Mutating a nanobody against an Alicyclobacillus helix-turn-helix protein

The target is a helix-turn-helix protein from Alicyclobacillus: MKLSLNVPVVKQFMQKKGWNERDLARHMGISYTTVYRAMRGQRGVGGLFVKKLMCVVGGDLALDDVVIDVTLLPGGNEIQDKG

The starting nanobody, numbered sequentially rather than by an antibody scheme: EVQLQASGGGLVQAGGSLRLSCAASGRTEGIFTVAWFRQAPGKEREFVTAIRWLGVRTSYTDSVKGRFTISRDNAKNTVYLEMNSLKPEDTAVYYCATDLSLRSRISTSESDYDYWGQGTQVTVSS

Co-folded model of the target and the binder:
């Protein structure tokens, strides 16, 4: 499984909180540069990044909201919620 | 603040197909989830399906899984409901609605949806 950050949804979360990327980094406990690059697709997102992100957003968003399994996207595959 | 226009209903025979559209206007940047609900005569309005406005998550009620597909075209601010293999029990007024709240679970409760379109009638004959 290979994961990509769903940047638009993370931006929706930040907008609702009134946060910029420095605020997100502070709440995640990571460097601003790490968030900056992840939000622009300039670095991959690993398990630790995802874990820290979910600690911040998990009350409002599910894992499937903030990441996309890129192995399911070649040619437009759809991700469905089982609920 | 968000306006929704549902369209595409009509009369079809059982086994047929329809595509419904829900066009959103106004302050659409705040929309988190778009859902379709339906109300058959004499019954409560019930959840059918939903999609995240900017995400990829969808949810379907069990009775429509495999037959209905929700999708969106954000360039047109429009959500679509493709309905295939229609049955007489799918006859209802279909409403689209938007939830502007961040919720980890896609809500199936109509009270969690903030803005509603007018309904579009779908009638499936035997």
């Amino acid at each position: 499984m290979k994961l990509s950050l769903n940047v638009p949804v993370v931006k929706q979360f930040m907008q609702k909180k009134g946060w910029n990327e420095r605020d997100l980094a502070r709440h995640m406990g990571i460097s601003y540069t790490t968030v900056y690059r992840a939000m622009r697709g300039q670095r991959g997102v690993g398990g630790l990044f995802v874990k820290k992100l979910m600690c911040v957003v998990g009350g409002d968003l599910a894992l499937d909201d903030v990441v996309i399994d890129v192995t399911l996207l070649p040619g437009g595959n759809e991700i469905q919620d089982k609920g | 603040e968000v306006q929704l226009q549902a369209s595409g209903g009509g009369l079809v025979q059982a086994g047929g197909s329809l595509r419904l559209s829900c066009a959103a206007s106004g302050r659409t940047e705040g929309i988190f989830t778009v859902a379709w609900f339906r109300q058959a005569p004499g019954k409560e309005r019930e959840f059918v399906t939903a999609i995240r406005w900017l995400g990829v998550r969808t949810s379907y009620t069990d009775s429509v899984k495999g037959r209905f597909t929700i999708s969106r075209d954000n360039a047109k601010n429009t959500v679509y409901l493709e309905m295939n293999s229609l049955k007489p029990e799918d006859t209802a007024v279909y409403y689209c609605a938007t939830d502007l709240s961040l919720r980890s679970r896609i809500s199936t409760s109509e009270s969690d949806y903030d803005y509603w379109g007018q309904g579009t009638q779908v009638t499936v004959s035997s």

Every structure and every effect on binding described here is a computed prediction, not a measurement.

What happens if the nanobody receives Val56Leu, Leu102Ile and Arg103Gly together? In CDR2, Val56 rests against target Ile68 and Ile79. In CDR3, Leu102 meets target Phe13, Lys16 and Asp60, and Arg103 hydrogen-bonds to that Asp60, backbone to backbone.

Prediction: The effect is strongly negative, so the starting nanobody remains the parent sequence. The mutant has no reliable binding position. Glycine may loosen CDR3 while its neighbor changes shape, but the three mutations cannot be separated.

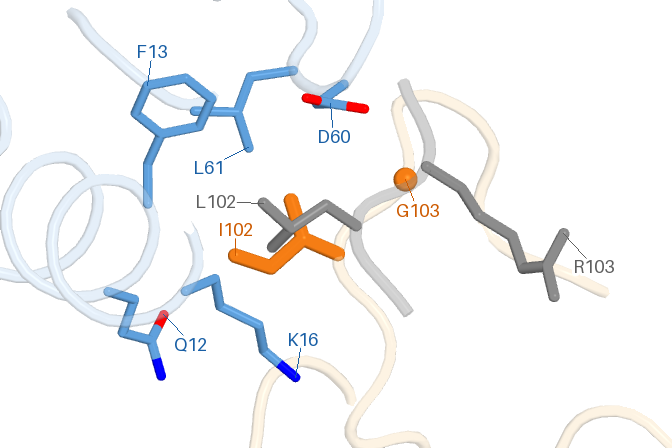
Leu102Ile and Arg103Gly near target Phe13, Lys16 and Asp60, with old side chains gray, new ones orange and target residues blue. These views use one predicted model apiece and draw its polar contacts as dashes; the text counts only contacts that most of the models share.

How about Arg57Lys, Thr58Gln and Leu102Arg? Arg57 touches target Asp64 and forms a salt bridge with Asp65, Thr58 has no regular partner, and Leu102 lies against target Phe13, Lys16 and Asp60.

Prediction: The calculation heavily disfavors this mutant and cannot place it with confidence. Lysine keeps the charge at 57 but lacks arginine's broad hydrogen-bonding group, while arginine at 102 may sit badly beside target Lys16.

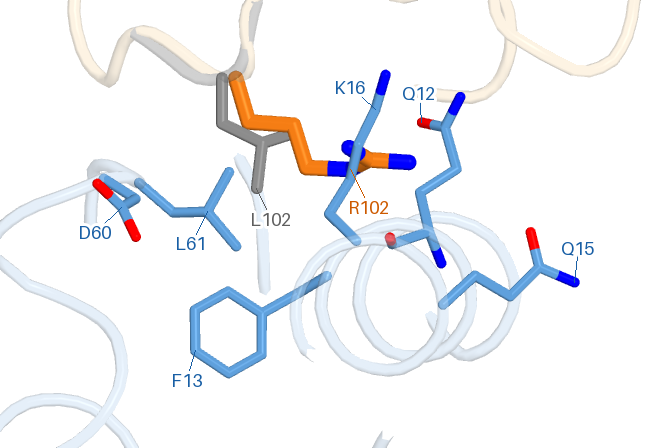
Leu102Arg, overlaid on the parent's pose, near target Phe13, Lys16 and Asp60.

What do Leu54Pro and Ser59Thr do to CDR2? Leu54 covers Pro8 and Gln12 on a target helix, whereas Ser59 makes no lasting contact.

Prediction: Binding is predicted to weaken greatly, and the docking becomes uncertain. Proline restricts the backbone and lacks an amide hydrogen, so it may distort the loop, though Ser59Thr could also contribute.

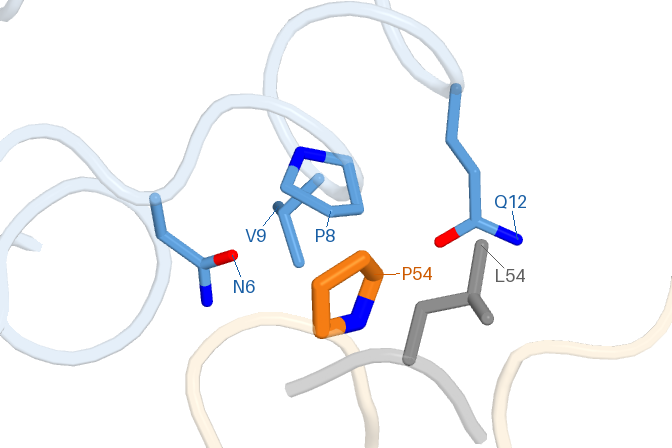
Leu54Pro, overlaid on the parent's pose, near target Pro8 and Gln12.

Suppose we combine Phe32Leu with Val56Gly? Phe32, in CDR1, leans on target Leu61, and Val56 on target Ile68 and Ile79.

Prediction: The pair is computed to be very unfavorable, with no dependable pose. Both side chains shrink, probably removing hydrophobic contact in separate places.

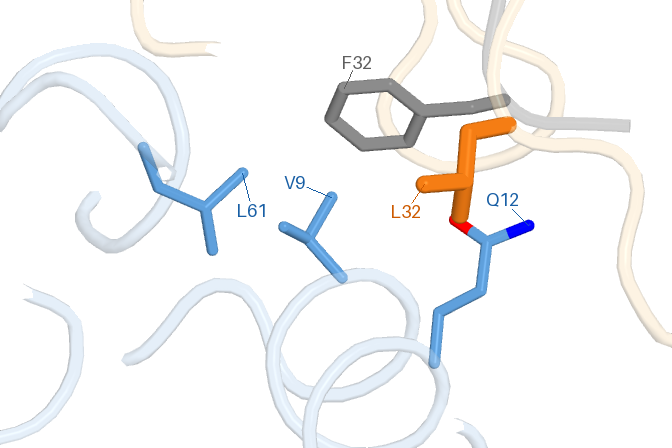
Phe32Leu near target Val9, Gln12 and Leu61.

And if Phe32Leu is paired with Ser104Gly? Phe32 contacts target Leu61. Ser104 touches target Leu61 and Ala62 and shares a backbone hydrogen bond with Asp60.

Prediction: The effect is sharply negative, and the complex is poorly defined. Both mutations trim residues around target Leu61, which may leave it inadequately covered.

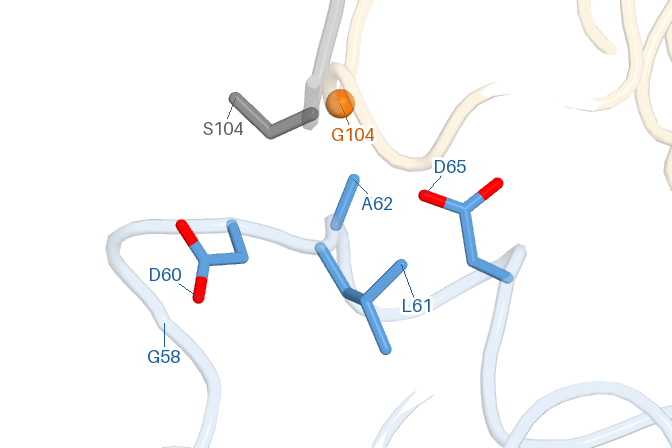
Ser104Gly near target Asp60, Leu61 and Ala62.

What follows from Leu54Asn with Leu102Ile? These leucines face the same target helix, Leu54 at Pro8 and Gln12, and Leu102 at Phe13 and Lys16, with a further contact to loop residue Asp60.

Prediction: The mutant is disfavored, though less severely than those before, and its placement is unreliable. Polar asparagine may be a poor partner for the target's proline ring, but its effect is not isolated.

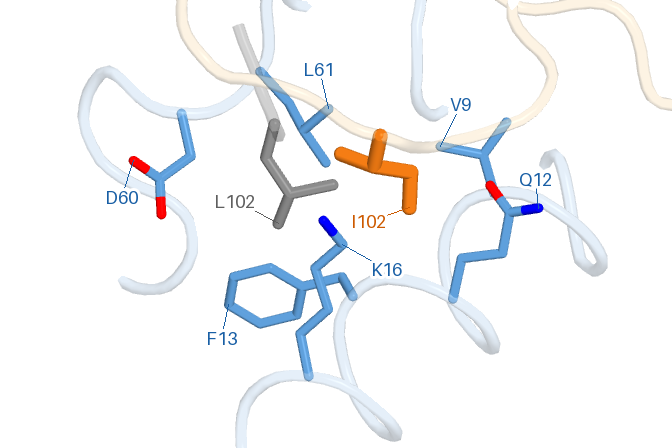
Leu102Ile near target Phe13, Lys16, Asp60 and Leu61.

What if the same leucines, with the same partners, undergo Leu54Arg and Leu102Pro?

Prediction: This is computed to be unfavorable, again without a trustworthy pose. A charge at 54 may suit target Pro8 poorly, and proline at 102 may constrain CDR3 next to its backbone bonds with the target.

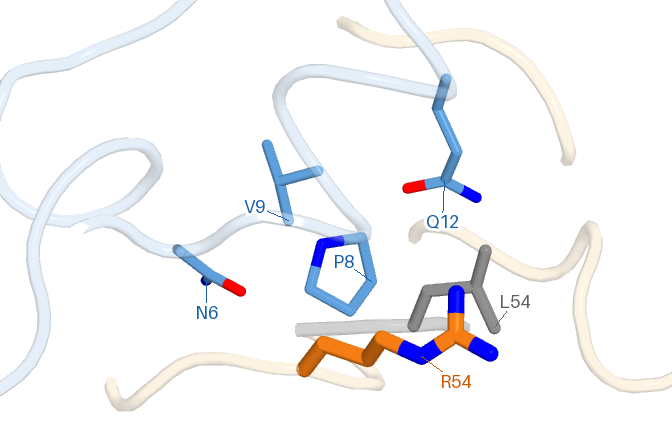
Leu54Arg near target Asn6, Pro8 and Gln12.

Now take Arg52Asp alone. Arg52, in CDR2, forms a salt bridge with target Asp65. What does reversing its charge do?

Prediction: It is predicted to weaken binding drastically, leaving no convincing complex. Here a single mutation is responsible, most likely because attraction to target Asp65 becomes repulsion.

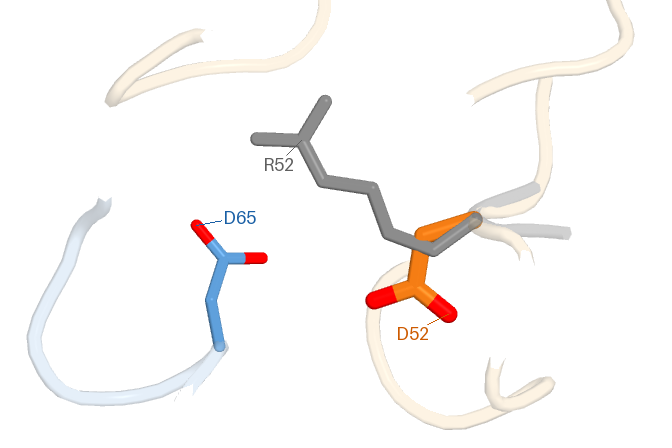
Arg52Asp, overlaid on the parent's pose, with target Asp65.

How do Phe32Glu, Arg57His and Ser59Asn fare? Phe32 meets target Leu61, Arg57 engages target Asp64 and Asp65, and Ser59 has no consistent partner.

Prediction: They are strongly disfavored by the calculation, and the binding position is unresolved. Glutamate brings charge to a hydrophobic contact, and the shorter, mostly neutral histidine is unlikely to maintain a salt bridge. Either could matter.

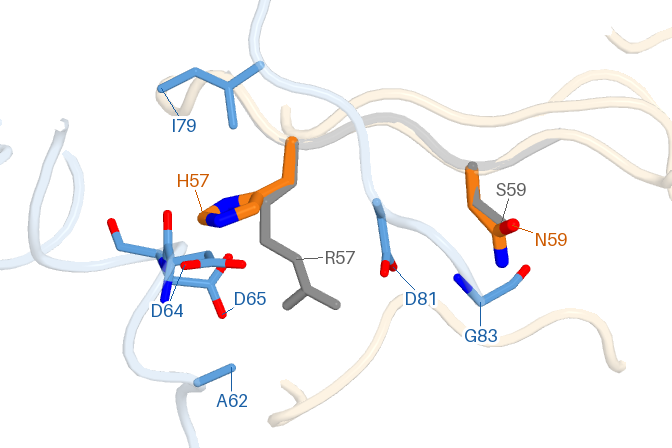
Arg57His and Ser59Asn, overlaid on the parent's pose, near target Ala62, Asp64 and Asp65.

What about Gly30Gln, at a CDR1 position that only grazes target Lys16?

Prediction: The effect is essentially neutral, and the parent sequence is kept. Gln30 finds no lasting partner, so it probably points toward solvent.

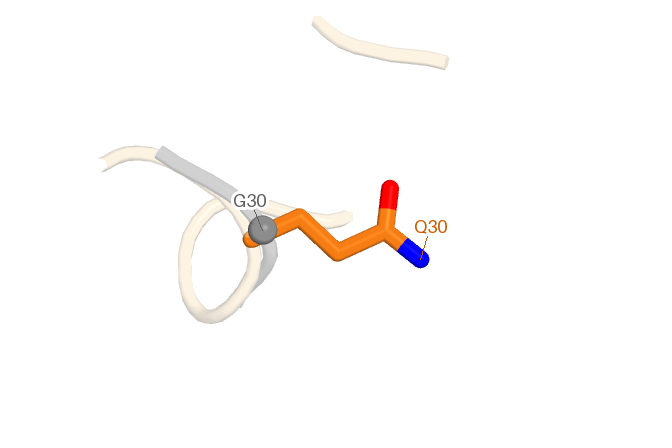
Gly30Gln, with no target residue close enough to draw.

Consider Leu54Phe, Leu102Ile and Ser104Ala. Leu54 covers target Pro8 and Gln12, Leu102 meets target Phe13, Lys16 and Asp60, and Ser104 bonds to the target's Asp60 backbone while touching Leu61 and Ala62. Which way does this go?

Prediction: The effect is strongly positive, and this mutant becomes the parent sequence. The pose shifts. Phe54 keeps the old contacts and adds a backbone hydrogen bond to target Asn6. Ile102 nestles among target Gln12, Phe13, Lys16 and Leu61, while Ala104 retains Asp60 and Leu61. Nanobody Phe32 now also reaches target Val9, although Leu100 and Arg103 lose their backbone bonds to target Lys16 and Asp60, respectively. A closer hydrophobic fit plausibly outweighs those losses, but no single mutation can take the credit, and Leu102Ile has already appeared in disfavored mutants.

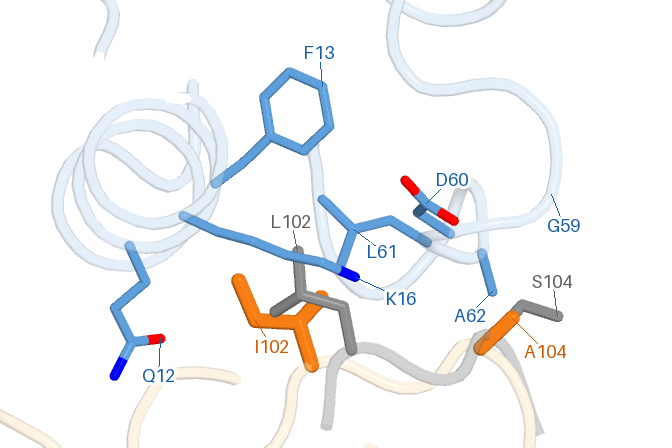
Leu102Ile and Ser104Ala near target Phe13, Lys16, Asp60 and Leu61.

On this parent sequence, what does Phe32Trp do, given that Phe32 contacts target Val9 and Leu61?

Prediction: It is computed to be highly unfavorable, and no clear pose emerges. Tryptophan is aromatic too, but its double ring is probably too large for the space.

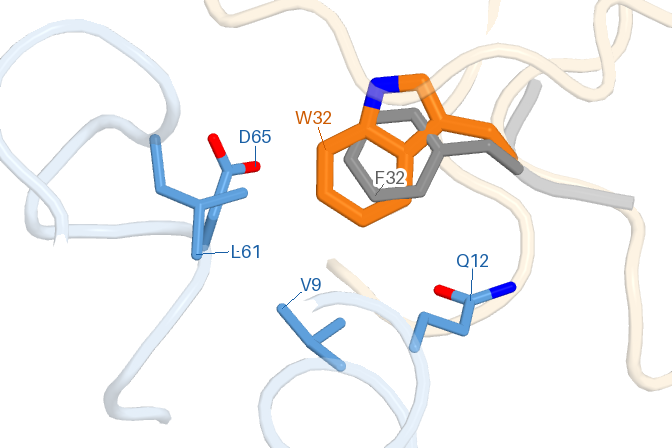
Phe32Trp near target Val9 and Leu61.

What of Gly30Arg, Arg52Gly and Gly55Ala? Gly30 now brushes target Gln12, Arg52 pairs with target Asp65, and Gly55 skims target Asn6 and Ile68.

Prediction: A large weakening is predicted, with uncertain docking. Removing the salt bridge is a plausible cause, consistent with Arg52Asp, although replacing the glycines could also strain the loops.

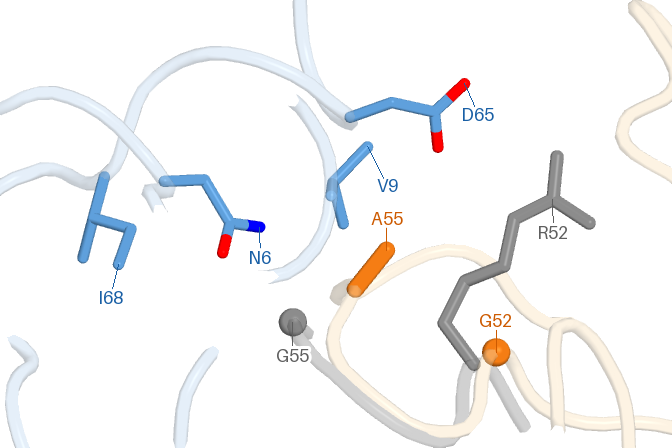
Gly55Ala and Arg52Gly near target Asn6, Asp65 and Ile68.

What happens with Val56Leu and Arg103Gly in the current background? Val56 now makes only slight contact with target Ile68 and Leu72, as does Arg103 with target Asp60 and Asp65.

Prediction: The calculation favors the pair, and both mutations join the parent sequence. Leu56 settles against target Ile68, Leu72 and Leu73, and Gly103 restores the backbone bond to target Asp60, while nanobody Arg57 loses its contact with target Asp64. Leucine's longer reach and glycine's flexibility may both help. This sequence contains all the mutations of the strongly disfavored first mutant and differs from it only by Phe54 and Ala104, so their predicted effect depends on context.

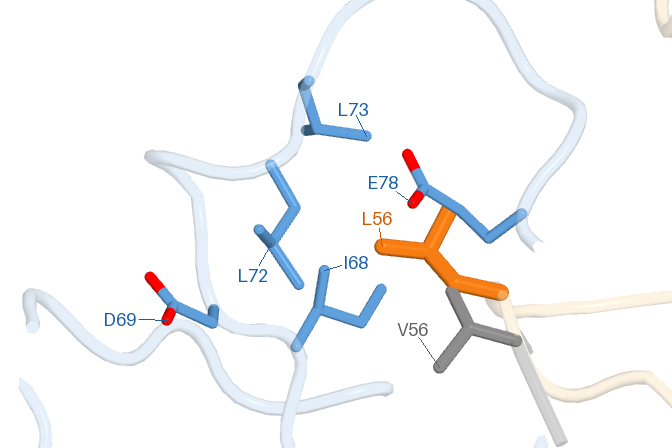
Val56Leu near target Ile68, Leu72 and Leu73.

What do we expect from Asp99Glu, which lengthens a CDR3 side chain with no regular target contact?

Prediction: It is predicted to strengthen binding and is carried forward. Glu99 has no steady partner on the target either, though nanobody Arg57 regains target Asp64. The contacts do not really explain the gain, which may be an indirect effect on loop shape.

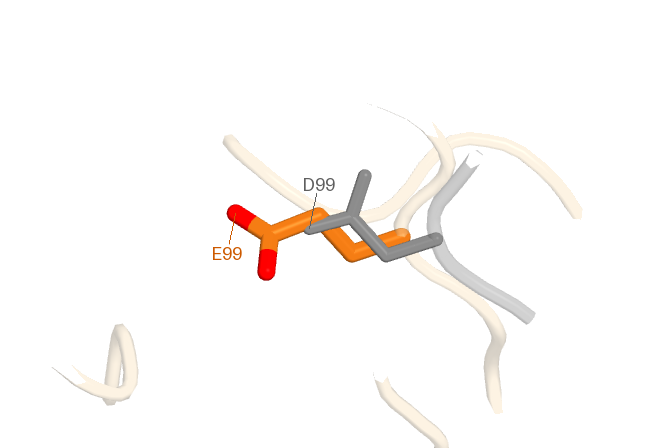
Asp99Glu, with no target residue close enough to draw.

How does the new parent sequence respond to Gly30Ser, Gly55Pro and Leu56Thr? Gly30 lightly meets target Gln12, Gly55 skims target Asn6 and Ile68, and Leu56 rests on target Ile68 and Leu73.

Prediction: The effect is markedly negative, and the nanobody cannot be placed reliably. Proline may forbid a turn that glycine allows, and threonine offers less reach and less hydrophobic surface than leucine.

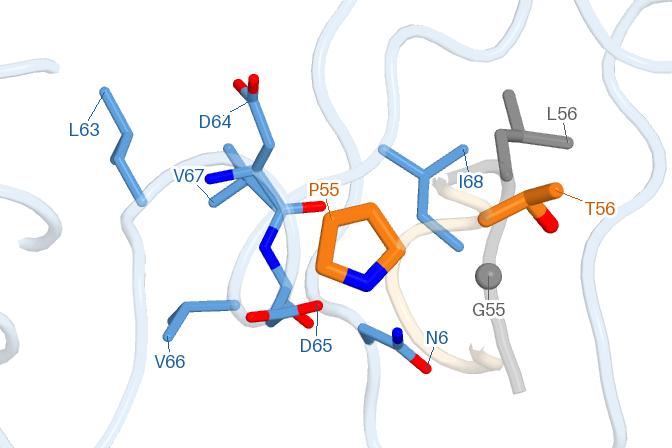
Gly55Pro and Leu56Thr, overlaid on the parent's pose, near target Asn6 and Ile68.

And Phe32Tyr, which adds a hydroxyl to the ring lying against target Val9 and Leu61?

Prediction: The mutant is heavily disfavored and has no well-defined pose. The hydroxyl probably lacks room or a hydrogen-bonding partner. Together with the tryptophan result, this suggests a snug hydrophobic site.

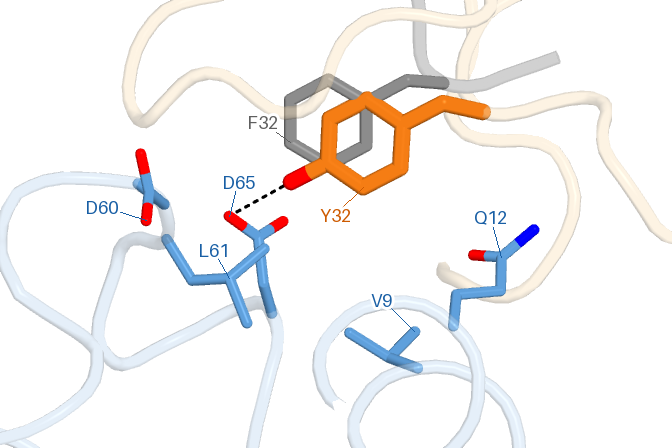
Phe32Tyr near target Val9 and Leu61.

The best design overall carries Leu54Phe, Val56Leu, Asp99Glu, Leu102Ile, Arg103Gly and Ser104Ala. Its interface is modelled with confidence, and its predicted binding is far better than that of the starting nanobody.

Its sequence is: EVQLQASGGGLVQAGGSLRLSCAASGRTEGIFTVAWFRQAPGKEREFVTAIRWFGLRTSYTDSVKGRFTISRDNAKNTVYLEMNSLKPEDTAVYYCATELSIGARISTSESDYDYWGQGTQVTVSS

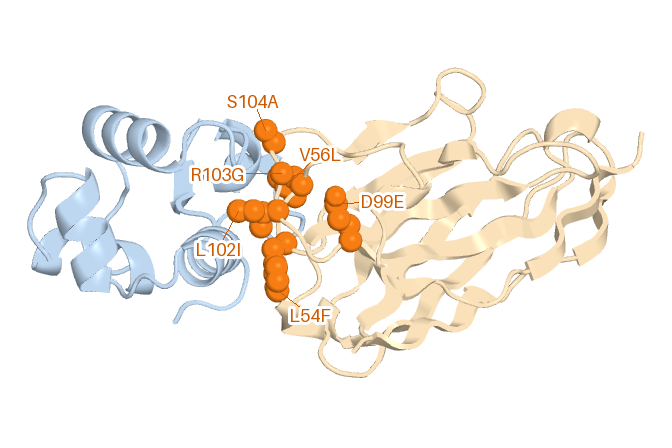
The whole final complex, with the target pale blue, the nanobody pale orange and side chains that differ from the start as orange spheres.

What, then, does this target want? The predictions favor well-fitted hydrophobic side chains on the nanobody: Phe32 against target Val9 and Leu61, Phe54 over Pro8 and Gln12, Leu56 on Ile68 and Leu73, and Ile102 among Gln12, Phe13, Lys16 and Leu61. They favor arginines at 52 and 57 facing target Asp65. Small residues at 103 and 104, glycine and alanine, accompany backbone bonds to target Asp60, while nanobody Glu29 and Ile31 make backbone bonds to target Gln12. Glutamate is preferred to aspartate at 99, apparently indirectly.

The clearest things to avoid are a negative charge at 52 and a larger or hydroxylated ring at 32. Proline at 54, 55 or 102, and polar or charged residues at the hydrophobic positions, are also disfavored, though that evidence comes only from combined mutations, and a combination disfavored in one background can be favored in another.